A surface that mixes exposed hydrophobic side chains with charged ones poses a double problem: a binder must cover the greasy parts without burying a charge that has no partner. This site on peptide methionine sulfoxide reductase from Rhodobacterales presented such a mixture, spread over a helix, several strands and nearby loops. The binder was a nanobody. All structures and changes in binding described here were predicted by computer, and none was measured.

Target sequence: MGHFTGRAGGKRYGVVRQAFAGGRAEKLVAEELGGADYVSLNLYRLGSGARLKPCEMPEEKVMRFVLELVPE

Starting nanobody: EVQLVESGGGLVQAGGSLRLFCAASGFTISTYGVAWLRQAPGKRREWVAMIYNDGQTSYADSVKDRFTISRDNAKNTVSLQMNSLKPEDTAIYFCAASSDPFRFNYGELSHWGQGTQVTVSS

Folding the sequences together gives this model.
């Protein structure tokens, strides 16, 4: 399982990446360490290209997270 | 060598328009997701727009209906057309590309430009 600690926006997160659908899709879940923030999104890789899909949260939140995330 | 280089920044009056370009060398930009971000002095960097490798686009609410991201595969560039500019749009604009959209800000699969200044006067 893909699992690491990362930082985004000055907060620390436990981050999990897991592939599914034979590697054609991945899910990323991040939970703030010592706080309440939560980020969840999928990536679908199909013949027409790849697309991020937020999991029941605003796209702007998800985009900010992936653009800021660095592992520790 | 792999590079992303922004251009097209400048000084413009409120209500005006400007077009930014993000030029890739050393890789094929159409196989990457490409984002525009901006950062005003003393402020947190903010996402502006995204174009995916399949050509689909998305925008931050503050720029929706004013900005348009597009890609020119023949020129290996992504551009940001900015209309109806406001003083609040003043910032350094960066483009970033990644072939793994979960890893924009780290790793060998992501690239960032140095930024281009946009200044909107009232």
């Amino acid at each position: 399982m893909g699992h690491f600690t990362g930082r985004a926006g000055g907060k620390r997160y436990g981050v999990v990446r897991q592939a599914f659908a034979g590697g054609r899709a991945e899910k990323l879940v991040a939970e703030e360490l010592g706080g309440a923030d939560y980020v969840s999104l999928n990536l679908y890789r199909l013949g027409s290209g790849a697309r991020l899909k937020p999991c029941e949260m605003p796209e702007e939140k998800v985009m900010r997270f992936v653009l800021e995330l660095v592992p520790e | 060598e792999v590079q992303l280089v922004e251009s097209g920044g400048g000084l413009v009056q409120a209500g005006g328009s400007l077009r930014l370009f993000c030029a890739a060398s050393g890789f094929t930009i159409s196989t990457y997701g490409v984002a525009w971000l901006r950062q005003a002095p003393g402020k947190r960097r903010e996402w502006v727009a995204m174009i995916y490798n399949d050509g689909q686009t998305s925008y931050a609410d503050s720029v929706k209906d004013r900005f348009t991201i597009s890609r020119d595969n023949a020129k290996n560039t992504v551009s940001l057309q900015m209309n109806s500019l406001k003083p609040e749009d003043t910032a350094i604009y960066f483009c970033a590309a990644s072939s793994d959209p979960f890893r924009f800000n780290y790793g060998e699969l992501s690239h960032w430009g140095q930024g281009t200044q946009v200044t909107v006067s009232s």

Numbering runs sequentially along each chain and follows no antibody scheme. Swapped residues always belong to the nanobody, and the residues they touch to the target. Each round was built on, and compared with, the best design so far, called the reference.

Round 1 put tryptophan in place of Tyr52 in CDR2 and phenylalanine in place of Tyr106 in CDR3. Tyr52 had rested against Ala50, Arg51 and Leu52, and Tyr106 against Leu69, Val70 and Pro71. The variant scored about level with the starting design, which remained the reference. The tryptophan lay on Leu52 and Met63, and the phenylalanine on Phe4, Leu69 and Pro71, apparently trading one set of contacts for a comparable one.

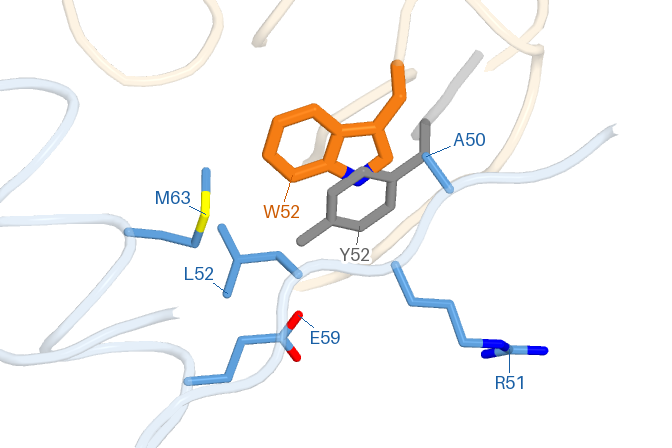
Tryptophan (orange) in place of Tyr52 (gray), with target residues including Leu52 and Met63 in blue. Here and below, any dashes link polar atoms that lie close in one sampled model; the text follows the consensus of the predictions, so the two can differ.

Round 2 tried serine in place of Ala35, a CDR1 residue touching Leu67, and isoleucine in place of Asp100, which formed a salt bridge from CDR3 to Arg17. The pair was predicted to weaken binding and was dropped. The nanobody could not be placed reliably, so no new contacts explained the result. Removing a charge pair or setting a hydroxyl beside a leucine could each have been costly.

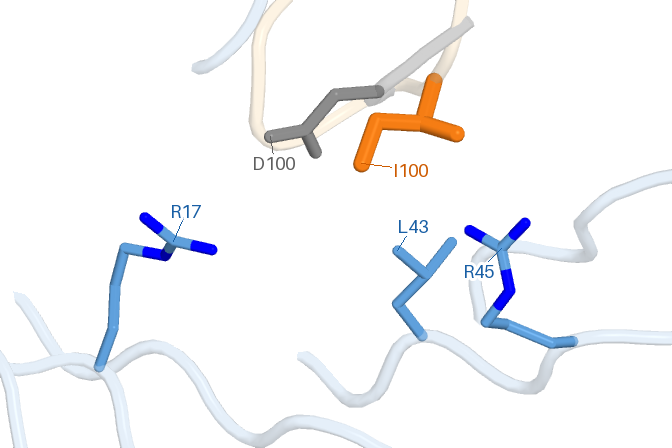
Isoleucine in place of Asp100, with the target's Arg17, Leu43 and Arg45.

In round 3, tyrosine went in place of Gly33 in CDR1, and methionine in place of Phe102 in CDR3. The glycine had no stable partner, while Phe102 covered a broad patch including Arg17, Leu28, Leu43 and Leu52. This was a predicted gain, and the variant became the reference. Tyr33 reached Ala50 and methionine kept most of the patch, although the nanobody's Asn53 lost its hydrogen bond to the Ala50 backbone. The added ring may have filled empty space, but neither swap was tested alone.

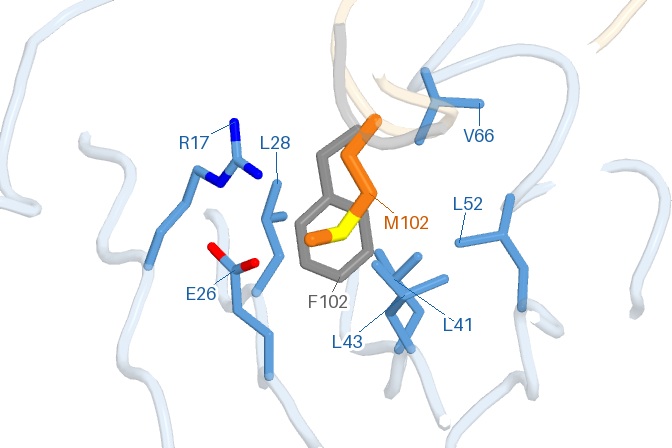
Methionine in place of Phe102, with the target's Arg17, Leu28, Leu43 and Leu52.

Round 4 placed isoleucine in place of Met102, on that leucine-rich patch, and valine in place of Phe104, which touched Leu67. The design scored far below the reference, and no dependable bound arrangement emerged. Shortening the reach of both CDR3 side chains at once may have left too little hydrophobic contact.

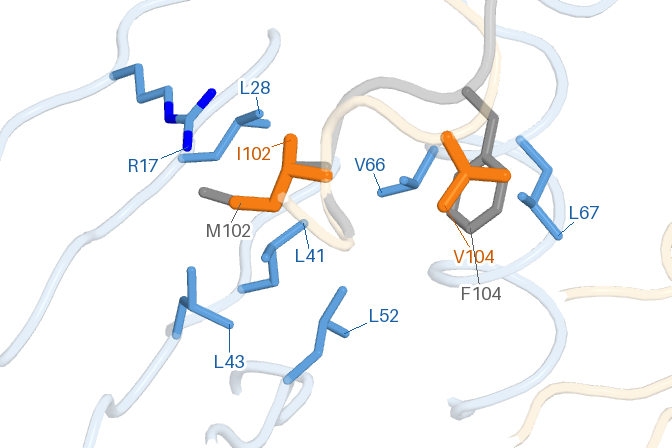
Isoleucine in place of Met102 and valine in place of Phe104, with the target's Leu28, Leu43 and Leu67.

Round 5 combined tryptophan in place of Tyr52 with lysine in place of Tyr59, both in CDR2. In this reference Tyr52 touched Ala50 and Arg51 and hydrogen-bonded to the Leu52 backbone, whereas Tyr59 only grazed Glu59. A predicted loss followed. Tryptophan met Leu52 and Met63 without that bond, and lysine found no lasting partner. The nanobody's Pro101 and Met102 also left the target's Leu52, perhaps crowded by the larger ring.

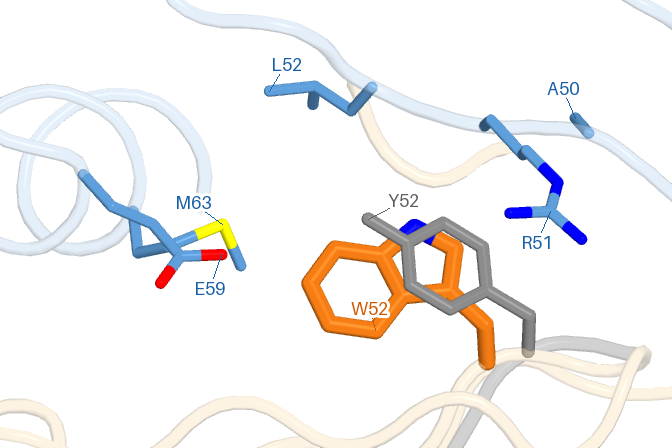
Tryptophan in place of Tyr52, with the target's Ala50, Arg51, Leu52 and Met63.

Round 6 introduced leucine in place of Pro101 and phenylalanine in place of Met102, CDR3 neighbours that both contacted Leu43 and Leu52. Predicted binding was essentially unchanged, so the reference stood. Leucine made only glancing contact, while phenylalanine gained Val66 and gave up Glu26 and Leu52. The patch seemed to accept more than one hydrophobic arrangement.

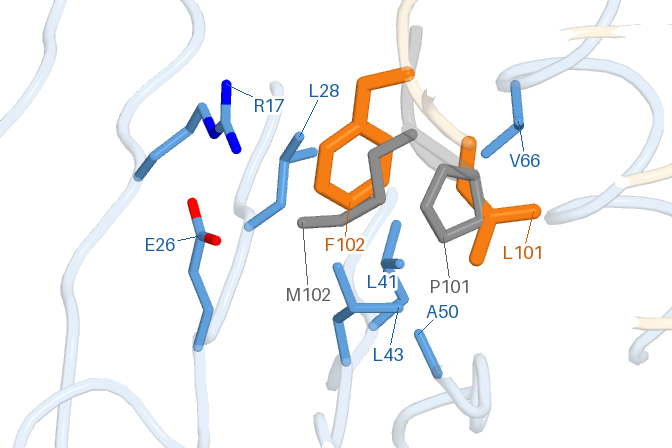
Leucine in place of Pro101 and phenylalanine in place of Met102, with the target's Leu28, Leu43 and Val66.

Round 7 altered two hydrogen-bonding residues of CDR2, with phenylalanine in place of Tyr52 and arginine in place of Ser58. Their partners had been the Leu52 backbone and Glu59, respectively. The swaps were expected to hurt. Arginine made a salt bridge with Glu59, but phenylalanine only skimmed the strand that tyrosine had held. A new charge pair, which has to compete with water, may not have repaid the loss of the hydroxyl groups.

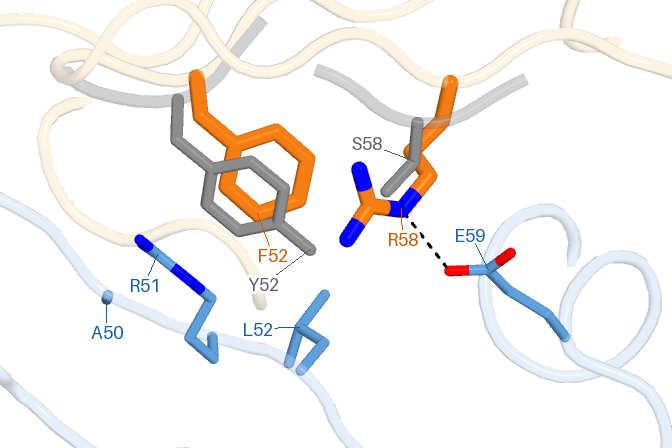
Phenylalanine in place of Tyr52 and arginine in place of Ser58, with the target's Leu52 and Glu59.

For round 8, CDR3 received tyrosine in place of Phe104 and leucine in place of Asn105. Phe104 had leaned on Leu67, and Asn105 had bonded to that residue's backbone while touching Val70. The predicted loss was large, and the complex was too uncertain for contacts to be read. Leucine's side chain cannot hydrogen-bond, and tyrosine may have brought a hydroxyl into greasy surroundings.

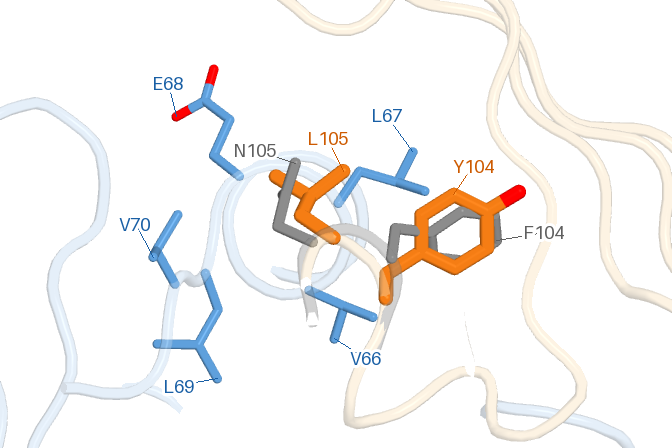
Tyrosine in place of Phe104 and leucine in place of Asn105, with the target's Val66 through Val70.

Round 9 set alanine in place of Met50, which lay against Met63, and leucine in place of Asn53, which brushed Ser48, Gly49 and Ala50. This CDR2 variant scored below the reference. Leucine settled on Gly49, but alanine scarcely reached Met63, suggesting that a long side chain was useful for covering the helix.

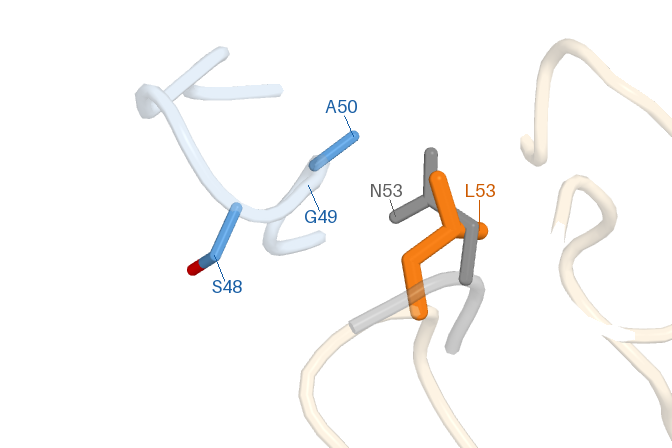
Leucine in place of Asn53, with the target's Ser48, Gly49 and Ala50.

Round 10 made three swaps: aspartate in place of Asn53, glutamate in place of Asp54 and tryptophan in place of Tyr106. Asn53 had sat loosely near Gly49, Asp54 had touched Ser48 and paired with Arg51, and Tyr106 had met Pro71. The result was a predicted tie, and none was kept. Asp53 grazed Ala50, Glu54 moved to Gly49 without the salt bridge, and Trp106 added Phe4. Small gains and losses may have cancelled.

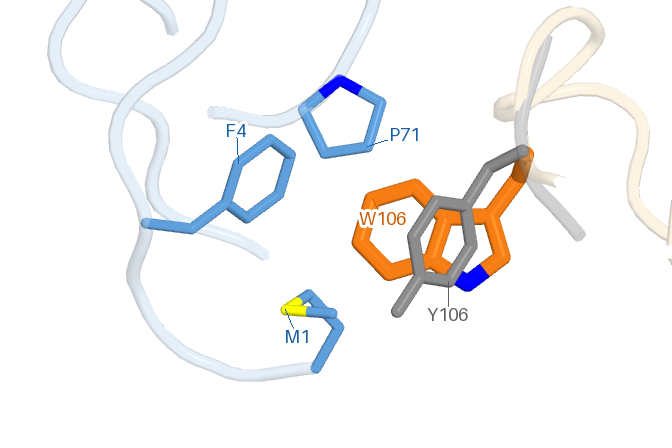
Tryptophan in place of Tyr106, with the target's Met1, Phe4 and Pro71.

Round 11 put arginine in place of Ser98 and valine in place of Leu109, CDR3 residues with no consistent target contact. The pair was predicted to strengthen binding and was carried forward. Arg98 lay against Leu67 and Val109 against Val70, while the nanobody's framework Arg45 gained a salt bridge with Glu68. Its Asp100 switched from Arg17 to the target's own Arg45. Wider coverage around the helix end probably helped, with arginine contributing through packing, as its long carbon chain allows.

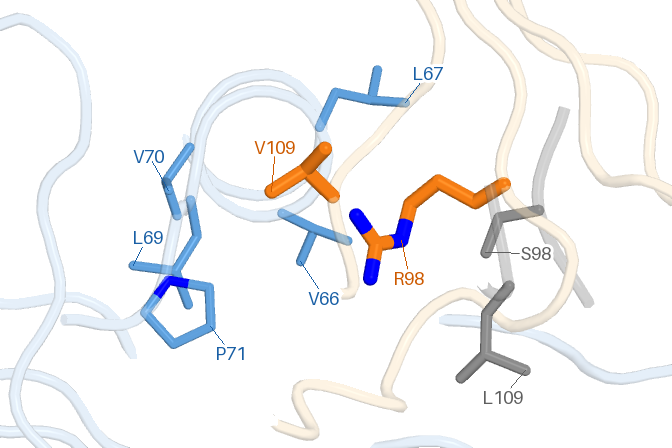
Arginine in place of Ser98 and valine in place of Leu109, with the target's Leu67 and Val70.

Round 12 tested glycine in place of Arg98, which touched Leu67, and histidine in place of Asp100, the partner of the target's Arg45. It scored far below the new reference. Glycine made no stable contact, histidine hardly reached Leu43, and the framework salt bridge to Glu68 disappeared. Losing packing and charge pairing together was the likely cause.

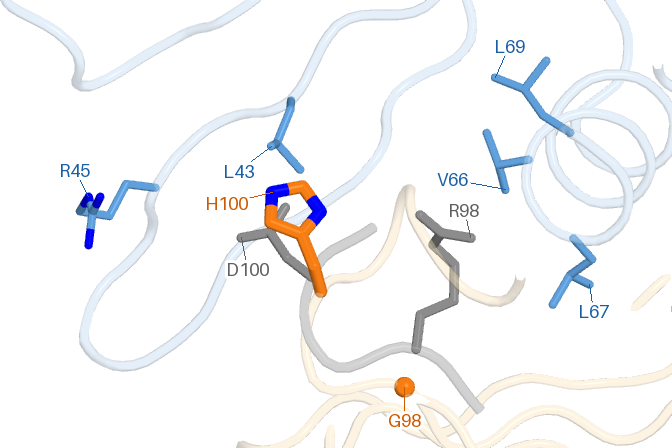
Glycine in place of Arg98 and histidine in place of Asp100, with the target's Leu43, Arg45 and Leu67.

In round 13 came tryptophan in place of Tyr52 and arginine in place of Tyr106. Tyr52 still held Ala50, Arg51 and the Leu52 backbone, but Tyr106 no longer had a steady partner. The swaps were expected neither to help nor to hurt, and were not adopted. Arg106 stayed free, while tryptophan kept Ala50 and Arg51 and spread onto Leu52 and Met63, possibly offsetting the missing hydrogen bond.

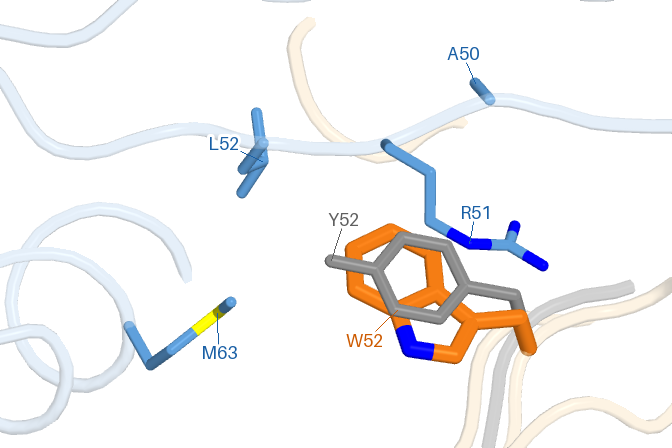
Tryptophan in place of Tyr52, with the target's Ala50, Arg51, Leu52 and Met63.

Round 14 again used tryptophan in place of Tyr52, on the same strand, now with tyrosine in place of Arg98, on Leu67. Binding was predicted to weaken sharply. Tryptophan touched Ala50, Leu52 and Met63. Tyr98 still reached Leu67, but the nanobody's Ala35 and Leu37 no longer did. Since the same reference had just tolerated tryptophan, suspicion fell on the rigid ring at 98, which may have displaced its neighbours.

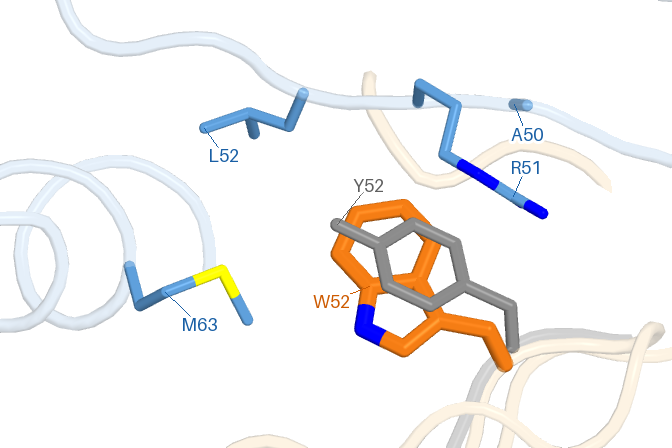
Tryptophan in place of Tyr52, shown with target residues Ala50, Arg51, Leu52 and Met63.

Round 15 brought phenylalanine in place of Pro101 and valine in place of Met102. Both old residues had touched Leu43 and Leu52, and methionine also Glu26, Leu28 and Leu41. The variant scored on a par with the reference, which was retained. Phe101 covered Leu52 and Val66, and the Val102 backbone hydrogen-bonded to Arg17. A larger residue at one position may have compensated for a smaller one next door.

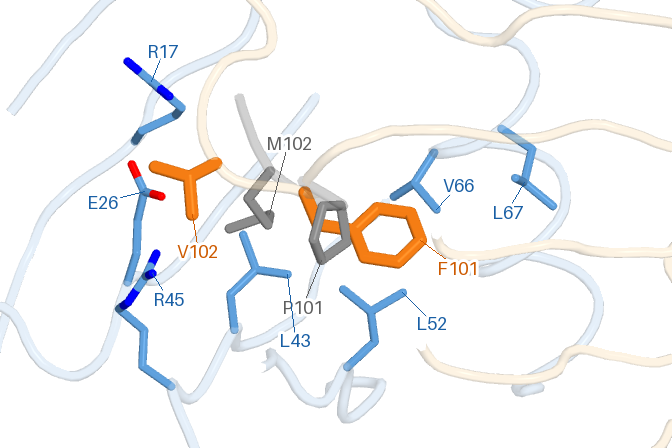
Phenylalanine in place of Pro101 and valine in place of Met102, with the target's Arg17, Leu52 and Val66.

Round 16 joined leucine in place of Pro101 and phenylalanine in place of Met102, both on the Leu43 patch, with leucine in place of Phe104, which by then touched Phe4, Leu28 and Leu69. The design scored above the reference and replaced it. Leu101 met Ala50, and Phe102 spread over Glu26, Leu43, Tyr44, Arg45 and Ala50, its backbone bonding to Arg17. Leu104 kept Leu69, while the nanobody's Asn105 gained Phe4 and a hydrogen bond to Arg17. The smaller residue at 104 may have let the loop resettle. The other two swaps had been neutral in round 6, though on a different reference.

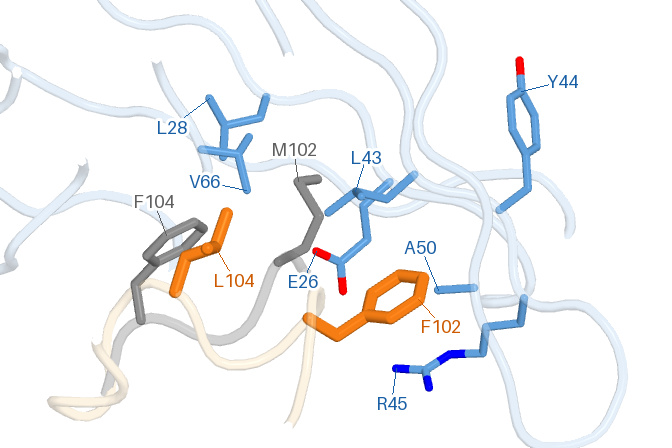
Phenylalanine in place of Met102 and leucine in place of Phe104, with the target's Glu26, Leu43, Tyr44 and Arg45.

Round 17 put phenylalanine in place of both Arg98 and Leu104, which touched Leu67 and Leu69, respectively. A large predicted loss resulted. Phe104 made broad contact, including Phe4, Leu28 and Pro71, and Phe98 retained Leu67, but the nanobody's Ala35 and Leu37 came away from that leucine. The echo of round 14 pointed toward the aromatic ring at 98.

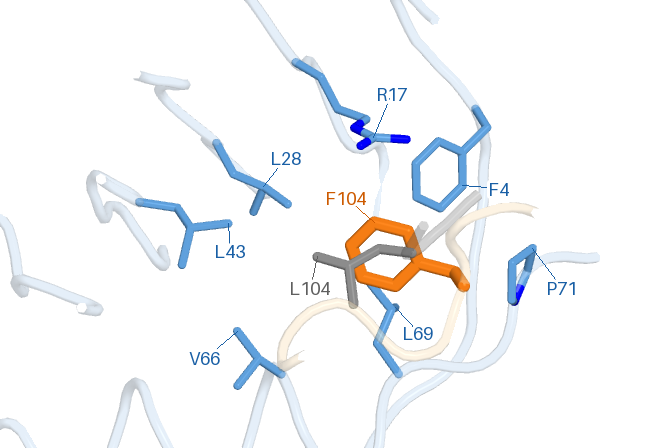
Phenylalanine in place of Leu104, with the target's Phe4, Leu28, Leu69 and Pro71.

Round 18 gave CDR3 isoleucine in place of Leu101, valine in place of Leu104 and isoleucine in place of Ser110. The leucines had touched Ala50 and Leu69, and serine had hydrogen-bonded to the Leu67 backbone. These swaps were expected to hurt badly. Ile101 shifted to Leu43, Leu52 and Val66, and Val104 kept Leu69, but Ile110 only brushed Leu67. The nanobody's Arg98 and Val109 also lost their hold, so removing the serine bond may have loosened this part of the loop.

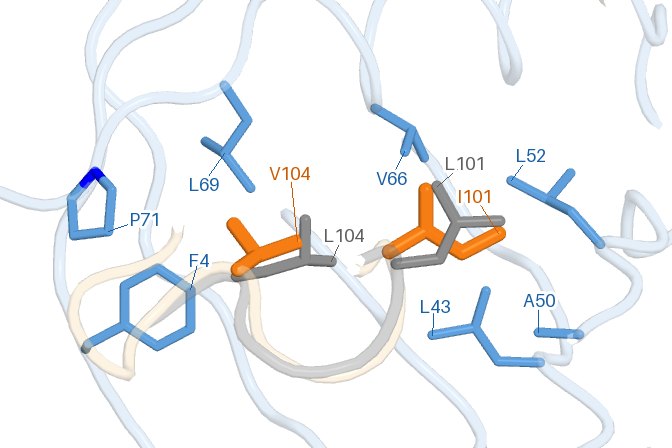
Isoleucine in place of Leu101 and valine in place of Leu104, with the target's Leu43, Ala50, Leu52 and Leu69.

Round 19 tried phenylalanine in place of Tyr52, which bonded to the Leu52 backbone, and leucine in place of Phe102, which covered the strands around Leu43. The variant scored below the reference. Phe52 kept Ala50 and Arg51 without the hydrogen bond, and Leu102 kept its backbone bond to Arg17 but lost Glu26 and Tyr44. Either loss could have accounted for the decline.

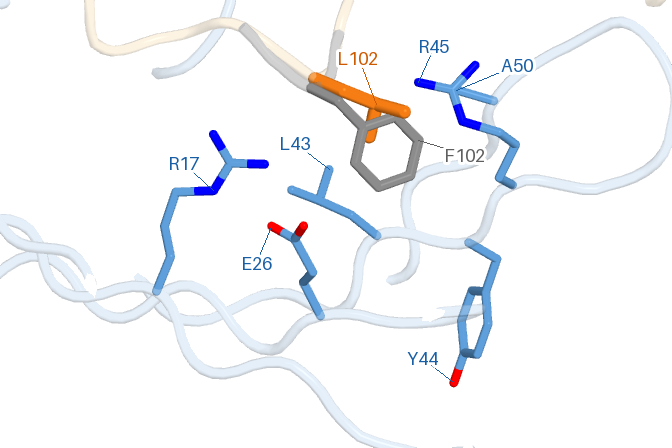
Leucine in place of Phe102, with the target's Arg17, Glu26, Leu43 and Tyr44.

The best design overall came from round 16. It scored far above the start, with a confidently predicted interface. It carried Tyr33, Arg98, Leu101, Leu104 and Val109, and position 102 had returned to phenylalanine.

Final nanobody: EVQLVESGGGLVQAGGSLRLFCAASGFTISTYYVAWLRQAPGKRREWVAMIYNDGQTSYADSVKDRFTISRDNAKNTVSLQMNSLKPEDTAIYFCAARSDLFRLNYGEVSHWGQGTQVTVSS

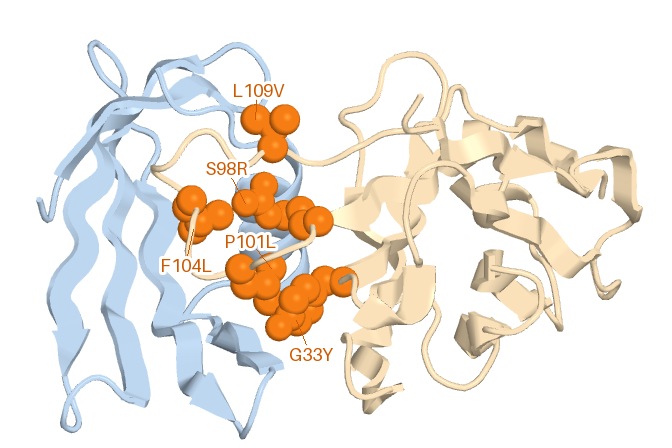
The final complex, with the target pale blue, the nanobody pale orange and side chains that differ from the start as orange spheres.

The predictions favored a binder that covered the target's helix and strands together. On the helix, the nanobody's Ala35, Leu37, Met50 and Arg98 surrounded Leu67, with a long, flexible side chain preferred at 98. Its Trp47 and Met50 covered Met63, while its Arg45 and Ser58 gave polar partners to Glu68 and Glu59. On the strands, the favored arrangement had tyrosines at 33 and 52, which both packed and hydrogen-bonded to the target's backbone, alongside hydrophobic Leu101 and Phe102. Modest aliphatic residues, Leu104 and Val109, suited the target's Leu69 and Val70, and small polar Asn105 and Ser110 bonded to Arg17 and the Leu67 backbone.

The predictions disfavored designs with an aromatic residue or glycine at 98, phenylalanine at 52, alanine at 50, or valine or tyrosine at 104. They also went against those that replaced Asp100 or made 105 or 110 hydrophobic. Because swaps always came in groups, these were patterns and not proofs for single positions. Broadly, the predictions favored new packing from residues that had been idle, and did not reward bulk that cost neighbouring residues their contacts.